# Mutating a nanobody against a Janibacter STAS domain-containing protein

Target, a STAS domain-containing protein from Janibacter: MTALTPVGGVGATRVRVHVPFDLRHSADLRQGFVTAIREGSELLVDISDSTVVDQVGFATLVGAHARAARAGRRLRFTGADERTTRLLRRAGLVRLLEDAPAPSRLRPSLAV

Starting nanobody, numbered sequentially along the chain: QVQLQESGGGLVQPGGSLRLSCAASGFTSNNAVMSWVRQAPGEGREWVSAIVVSNGITYYADSVKGRFTIARDNVKNTLYLLMDSLKSDDTAVYYCARLDFSRGSGDFSVIWGQGTQVTVSS

All structures and binding effects described here are computed predictions, not measurements.

## Step 1: F to N at position 101

The nanobody's F101, in CDR3, lies against target D54, Q55, F58 and L87. How does a small amide fare there?

Result: Predicted affinity falls, and no reliable binding pose emerges. Asparagine probably cannot replace the ring's nonpolar contact with target F58 and L87. The starting design remains the baseline.

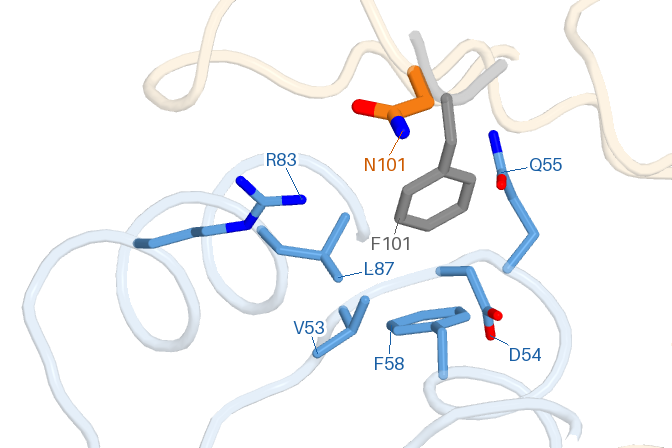
F to N at position 101 (old side chain gray, new orange), with target V53, D54, Q55, F58, R83 and L87 in blue. These views use one predicted model apiece and draw its polar contacts as dashes; a bond that most other predictions lack is treated as absent in the text.

## Step 2: N to G at position 55, V to I at position 110

In CDR2, N55 only grazes target L23, while V110 in CDR3 rests on target R90. What follows from trimming one and enlarging the other?

Result: Predicted affinity holds steady, so neither mutation is kept. G55 makes no lasting contact, and I110 meets target R90 as valine does, suggesting that its extra carbon adds little.

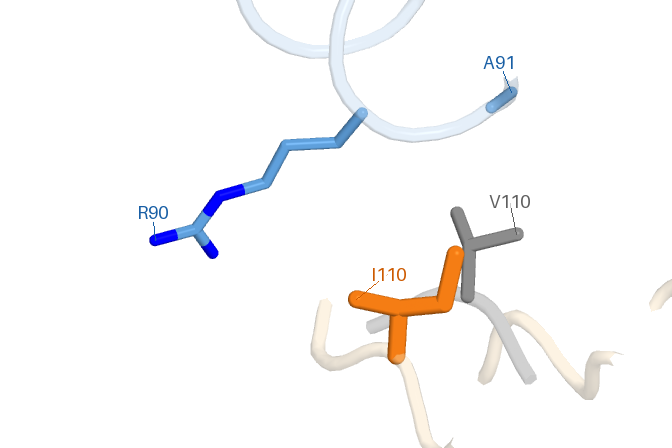
V to I at position 110, beside target R90 and A91.

## Step 3: R to S at position 103, S to N at position 109

Neither CDR3 residue has a steady partner on the target. Does replacing them matter?

Result: Binding is expected to stay much the same, and the baseline stands. Both new side chains also lack steady contacts, although framework W47 picks up target L93.

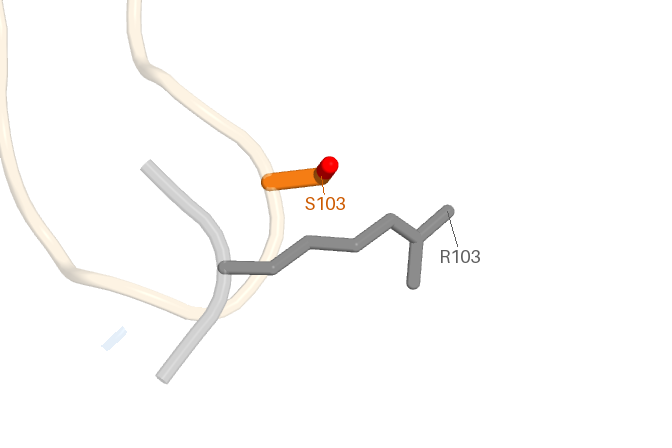
R to S at position 103, with no target residue near enough to draw.

## Step 4: V to N at position 33, F to I at position 108

V33 in CDR1 touches target Q55, and F108 in CDR3 lies along helical target residues R86, L87 and R90. What do an amide and a branched chain do here?

Result: The pair is predicted to impair binding, gives no dependable pose and is dropped. Both mutations remove nonpolar surface, so either could be responsible.

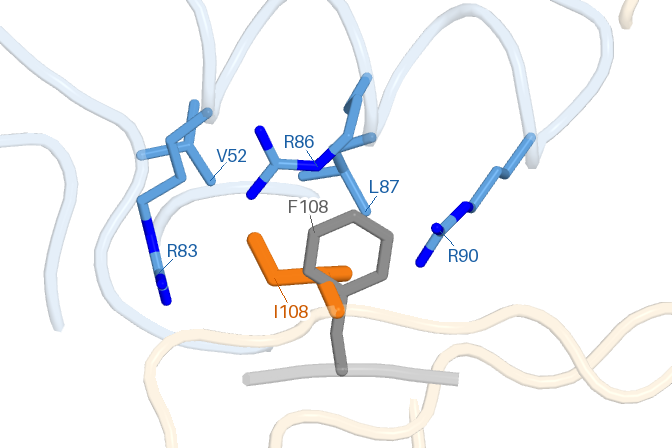
F to I at position 108, among target V52, R83, R86, L87 and R90.

## Step 5: V to L at position 52, G to D at position 106

The nanobody's V52, in CDR2, contacts target Q55 and V56, and its G106 backbone hydrogen-bonds to target R83. How do added bulk and charge play out?

Result: Predicted affinity is about level, leaving the baseline in place. In a shifted pose, L52 meets target Q55 and A59, while D106 only brushes R83. New backbone hydrogen bonds, from N30 to target Q55 and from S105 to target R83, may offset the lost one. Framework K65 also nears the like-charged target R70.

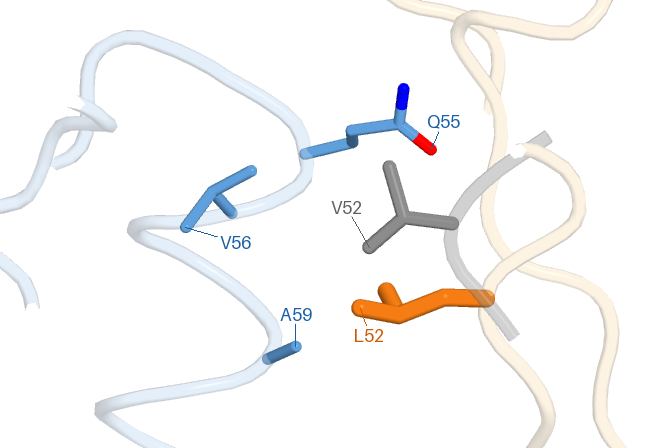
V to L at position 52, with target Q55, V56 and A59.

## Step 6: F to H at position 101

Histidine keeps a ring where F101 meets target D54, Q55, F58 and L87. How does it compare?

Result: This variant is expected to be a weaker binder and is set aside. Its pose is uncertain. Together with step 1, this suggests that the site needs phenylalanine's size or hydrophobicity, beyond just a ring.

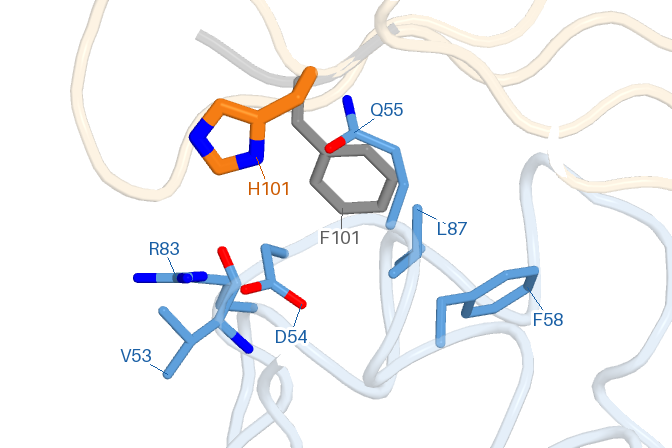
F to H at position 101, with target V53, D54, Q55, F58, R83 and L87.

## Step 7: V to I at position 52, S to D at position 105

The nanobody's V52 sits against target Q55 and V56, while S105 has no stable contact. What do isoleucine and an acid change?

Result: Predicted binding is essentially unchanged, as is the baseline. I52 touches target A59 instead, and D105 finds no partner. Nanobody D107 gains a salt bridge to target R83, and W47 and L99 reach target L93 and A91 respectively. The contacts do not explain why these additions bring no benefit.

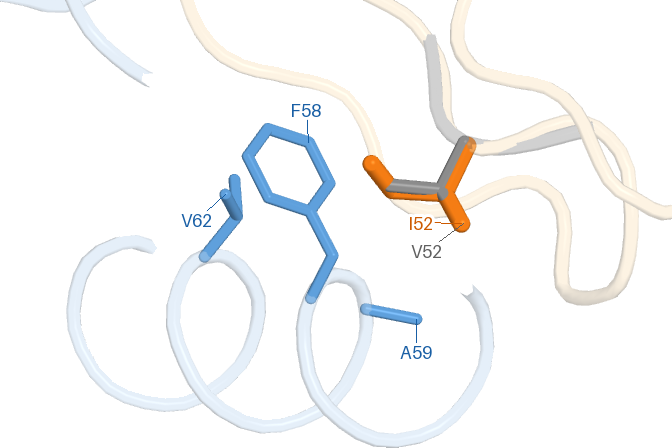
V to I at position 52, with the old binder overlaid on the new pose near target F58, A59 and V62.

## Step 8: S to F at position 54, Y to N at position 59

In CDR2, S54 skims target Q55, while Y59 hydrogen-bonds to target R30 and leans on A59. What if one position gains a ring and the other loses one?

Result: Predicted affinity drops, and the pair is discarded. Without a trustworthy pose, crowding by F54 and the short reach of N59 both remain possible causes.

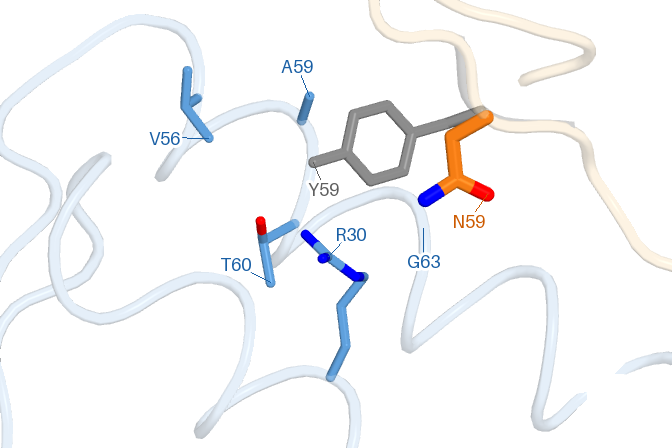
Y to N at position 59, overlaid on the earlier pose with target R30, V56, A59, T60 and G63.

## Step 9: Y to Q at position 59

What happens when only Y59, the partner of target R30 and A59, changes, this time to a longer amide?

Result: No clear change in affinity is predicted, so tyrosine stays. The pose moves, letting Q59 touch target V62 and L93 and hydrogen-bond to H65. Nanobody W47 also reaches target L93, and L99 trades target F58 for A91. The new contacts seem to compensate for the old.

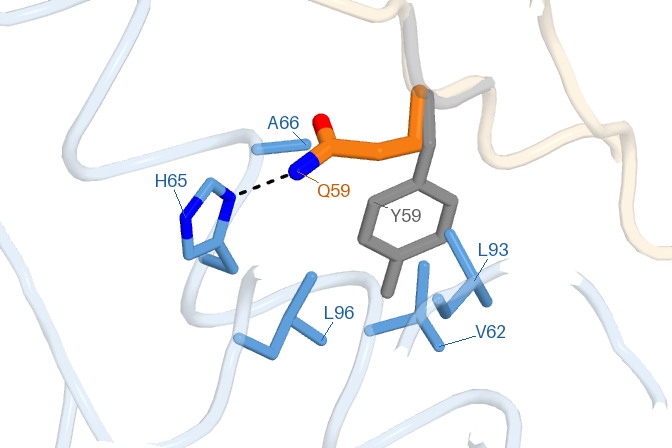
Y to Q at position 59, with the old binder overlaid on the new pose near target V62, H65, A66, L93 and L96.

## Step 10: F to Y at position 101, F to N at position 108

F101 covers target D54, Q55, F58 and L87, and F108 covers target R86, L87 and R90. How do more polar residues fare?

Result: Weaker binding is predicted, with no settled pose, and both phenylalanines stay. Burying polar groups near target L87 may be costly, though the mutations' effects cannot be separated.

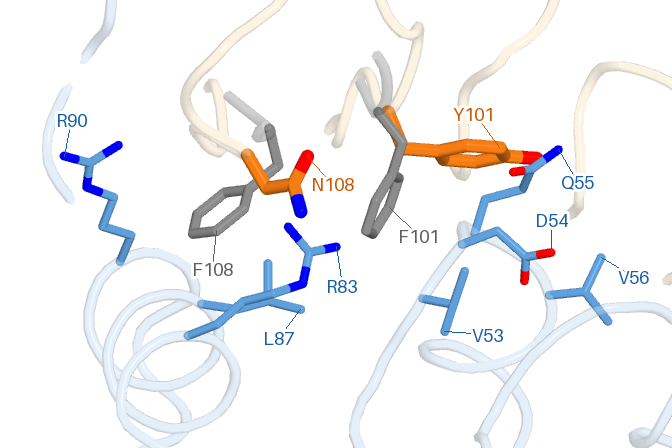
F to Y at position 101 and F to N at position 108, overlaid on the earlier pose with target V53, D54, Q55, V56, R83, L87 and R90.

## Step 11: N to R at position 31, V to L at position 52

N31 in CDR1 hydrogen-bonds to target Q55, and the nanobody's V52 touches target Q55 and V56. What comes of lengthening both?

Result: Predicted affinity rises sharply, making this the new baseline. R31 lies against target Q55, and L52 spans Q55, V56 and A59, plausibly covering this helix more fully. Nanobody L99 gains target A91, while K65 approaches the like charge of target R70. Leucine brings no net gain in step 5, but has a different companion there, so neither mutation earns sole credit.

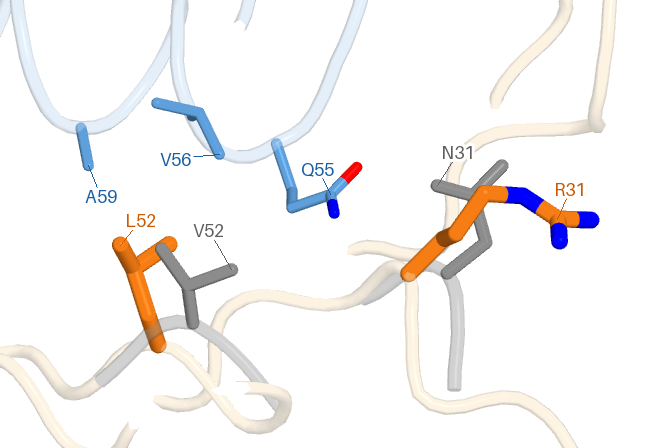
V to L at position 52 and N to R at position 31, with target Q55, V56 and A59.

## Step 12: Y to F at position 59, L to P at position 99

Y59 now rests on target A59 and G63, and L99 in CDR3 on target F58 and A91. What does removing a hydroxyl and introducing proline do?

Result: The mutations are predicted to impair binding severely and are rejected. No convincing pose remains. Proline, which restricts the backbone and could distort CDR3, is the likelier cause, but is not tested alone.

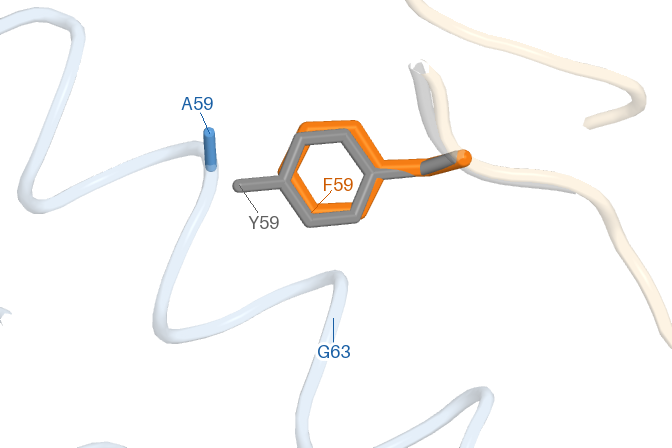
Y to F at position 59, overlaid on the earlier pose with target A59 and G63.

## Step 13: L to Q at position 52, F to Y at position 101

L52 contacts target Q55, V56 and A59, while F101 contacts target V53, D54, Q55, F58 and L87. How do these sites respond to an amide and a hydroxyl?

Result: Predicted affinity falls steeply, so the baseline holds. The variant cannot be placed reliably. Either polar group might lose its contact with water without gaining a hydrogen bond in return.

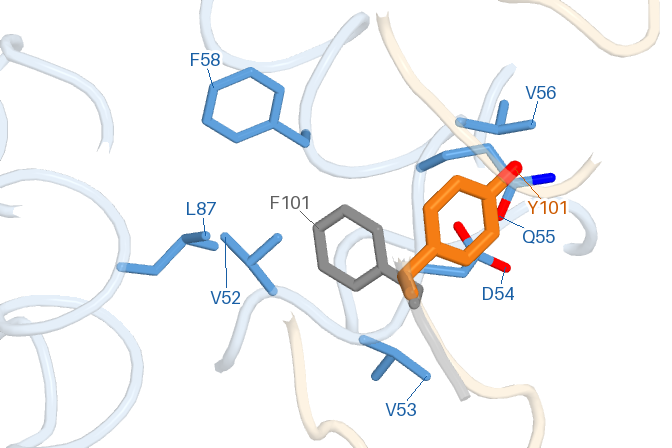
F to Y at position 101, overlaid on the earlier pose with target V52, V53, D54, Q55, V56, F58 and L87.

## Step 14: S to D at position 105, S to N at position 109

Neither CDR3 serine touches the target consistently. What happens when both change together?

Result: The variant is expected to be a stronger binder and becomes the baseline. D105 still has no steady partner, and N109 merely grazes target R90. However, nanobody D107 forms salt bridges with target R83 and R86, and framework W112 reaches target G92. The effect may be indirect, through the loop's shape or its added negative charge. Each mutation also appears in a neutral pair (steps 3 and 7), so context probably matters.

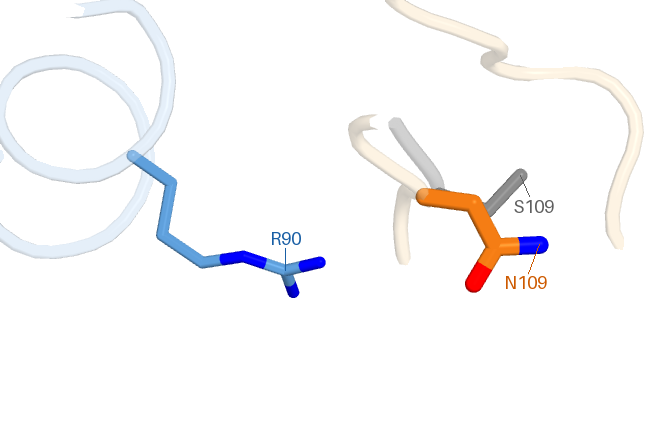
S to N at position 109, near target R90.

## Step 15: L to I at position 99

L99 touches target F58 and A91. Does moving its branch point toward the backbone make a difference?

Result: The mutation is predicted to improve binding and joins the baseline. I99 has the same partners, so the contacts do not explain the gain; a snugger fit or steadier loop is possible.

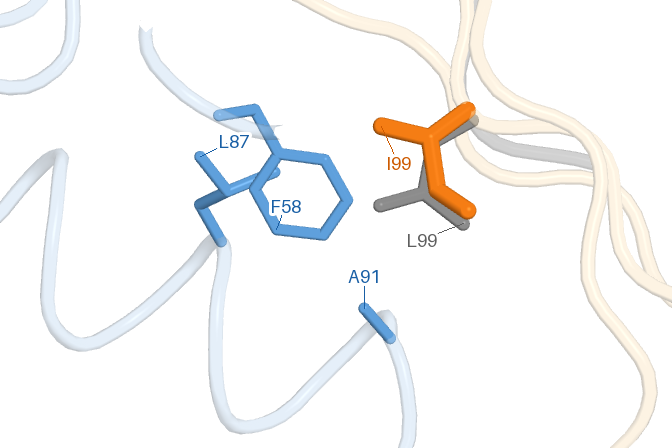
L to I at position 99, with target F58, L87 and A91.

## Step 16: I to F at position 99

I99 sits against target F58 and A91. How does a larger, aromatic residue compare?

Result: Predicted affinity hardly moves, and isoleucine is retained. F99 additionally reaches target L87 and R90, and W47 gains a backbone hydrogen bond to target G92. Losses may cancel these gains: F101 leaves target V53, D107 loses its bridge to target R83, and V110 its backbone hydrogen bond to target R90.

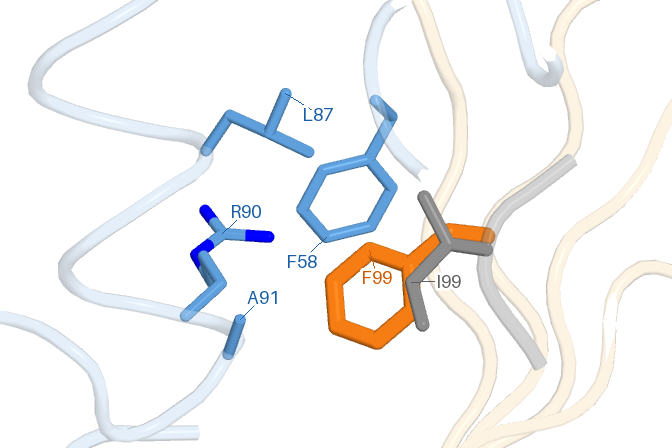
I to F at position 99, with target F58, L87, R90 and A91.

## Step 17: A to T at position 32

A32 in CDR1 makes only glancing contact with target Q55. What does a branched, polar residue do there?

Result: Predicted affinity falls, so alanine stays. T32 has no steady contact. Although N30 gains a backbone hydrogen bond to target Q55, F101 loses target V53 and D107 loses its bridges to target R83 and R86. The extra bulk may disturb neighbouring loops.

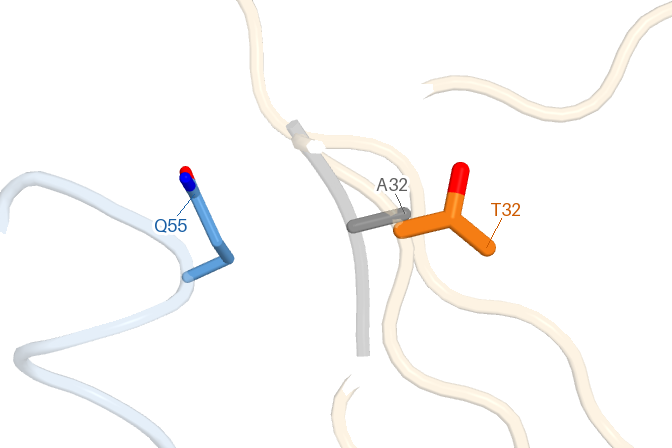
A to T at position 32, near target Q55.

## What this target wants from a binder

The best design comes from step 15 and is predicted to bind far more strongly than the start. It carries N to R at position 31, V to L at position 52, L to I at position 99, S to D at position 105 and S to N at position 109.

Final nanobody: QVQLQESGGGLVQPGGSLRLSCAASGFTSNRAVMSWVRQAPGEGREWVSAILVSNGITYYADSVKGRFTIARDNVKNTLYLLMDSLKSDDTAVYYCARIDFSRGDGDFNVIWGQGTQVTVSS

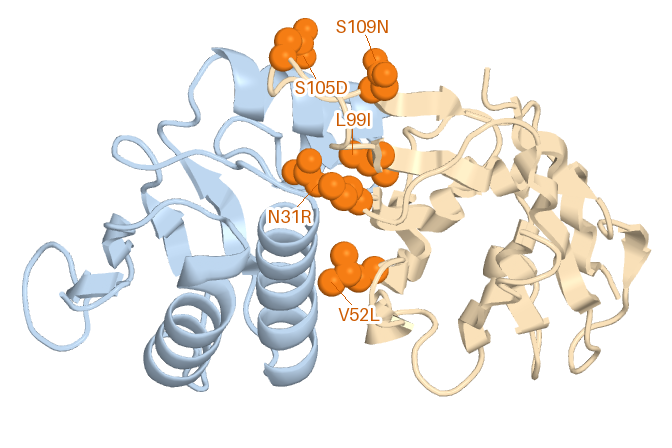
The final complex, with the target pale blue, the binder pale orange and the side chains that differ from the start as orange spheres.

The predictions favor a hydrophobic CDR3 centre, with I99, F101 and F108 covering target F58, L87 and A91. Around it, they favor the long side chains of R31 and L52 together at target Q55, and acidic D107 facing target R83 and R86, apparently helped by the D105 and N109 pair. Nanobody V33, W47, Y59, V110 and W112 extend the packing, with glutamine tolerated at 59 and isoleucine at 110.

They disfavor smaller polar residues at 101 and threonine at 32. On the evidence of paired mutations only, they also caution against tyrosine at 101, proline at 99, glutamine at 52 and losing the ring at 108. Extra contacts alone do not guarantee higher predicted affinity.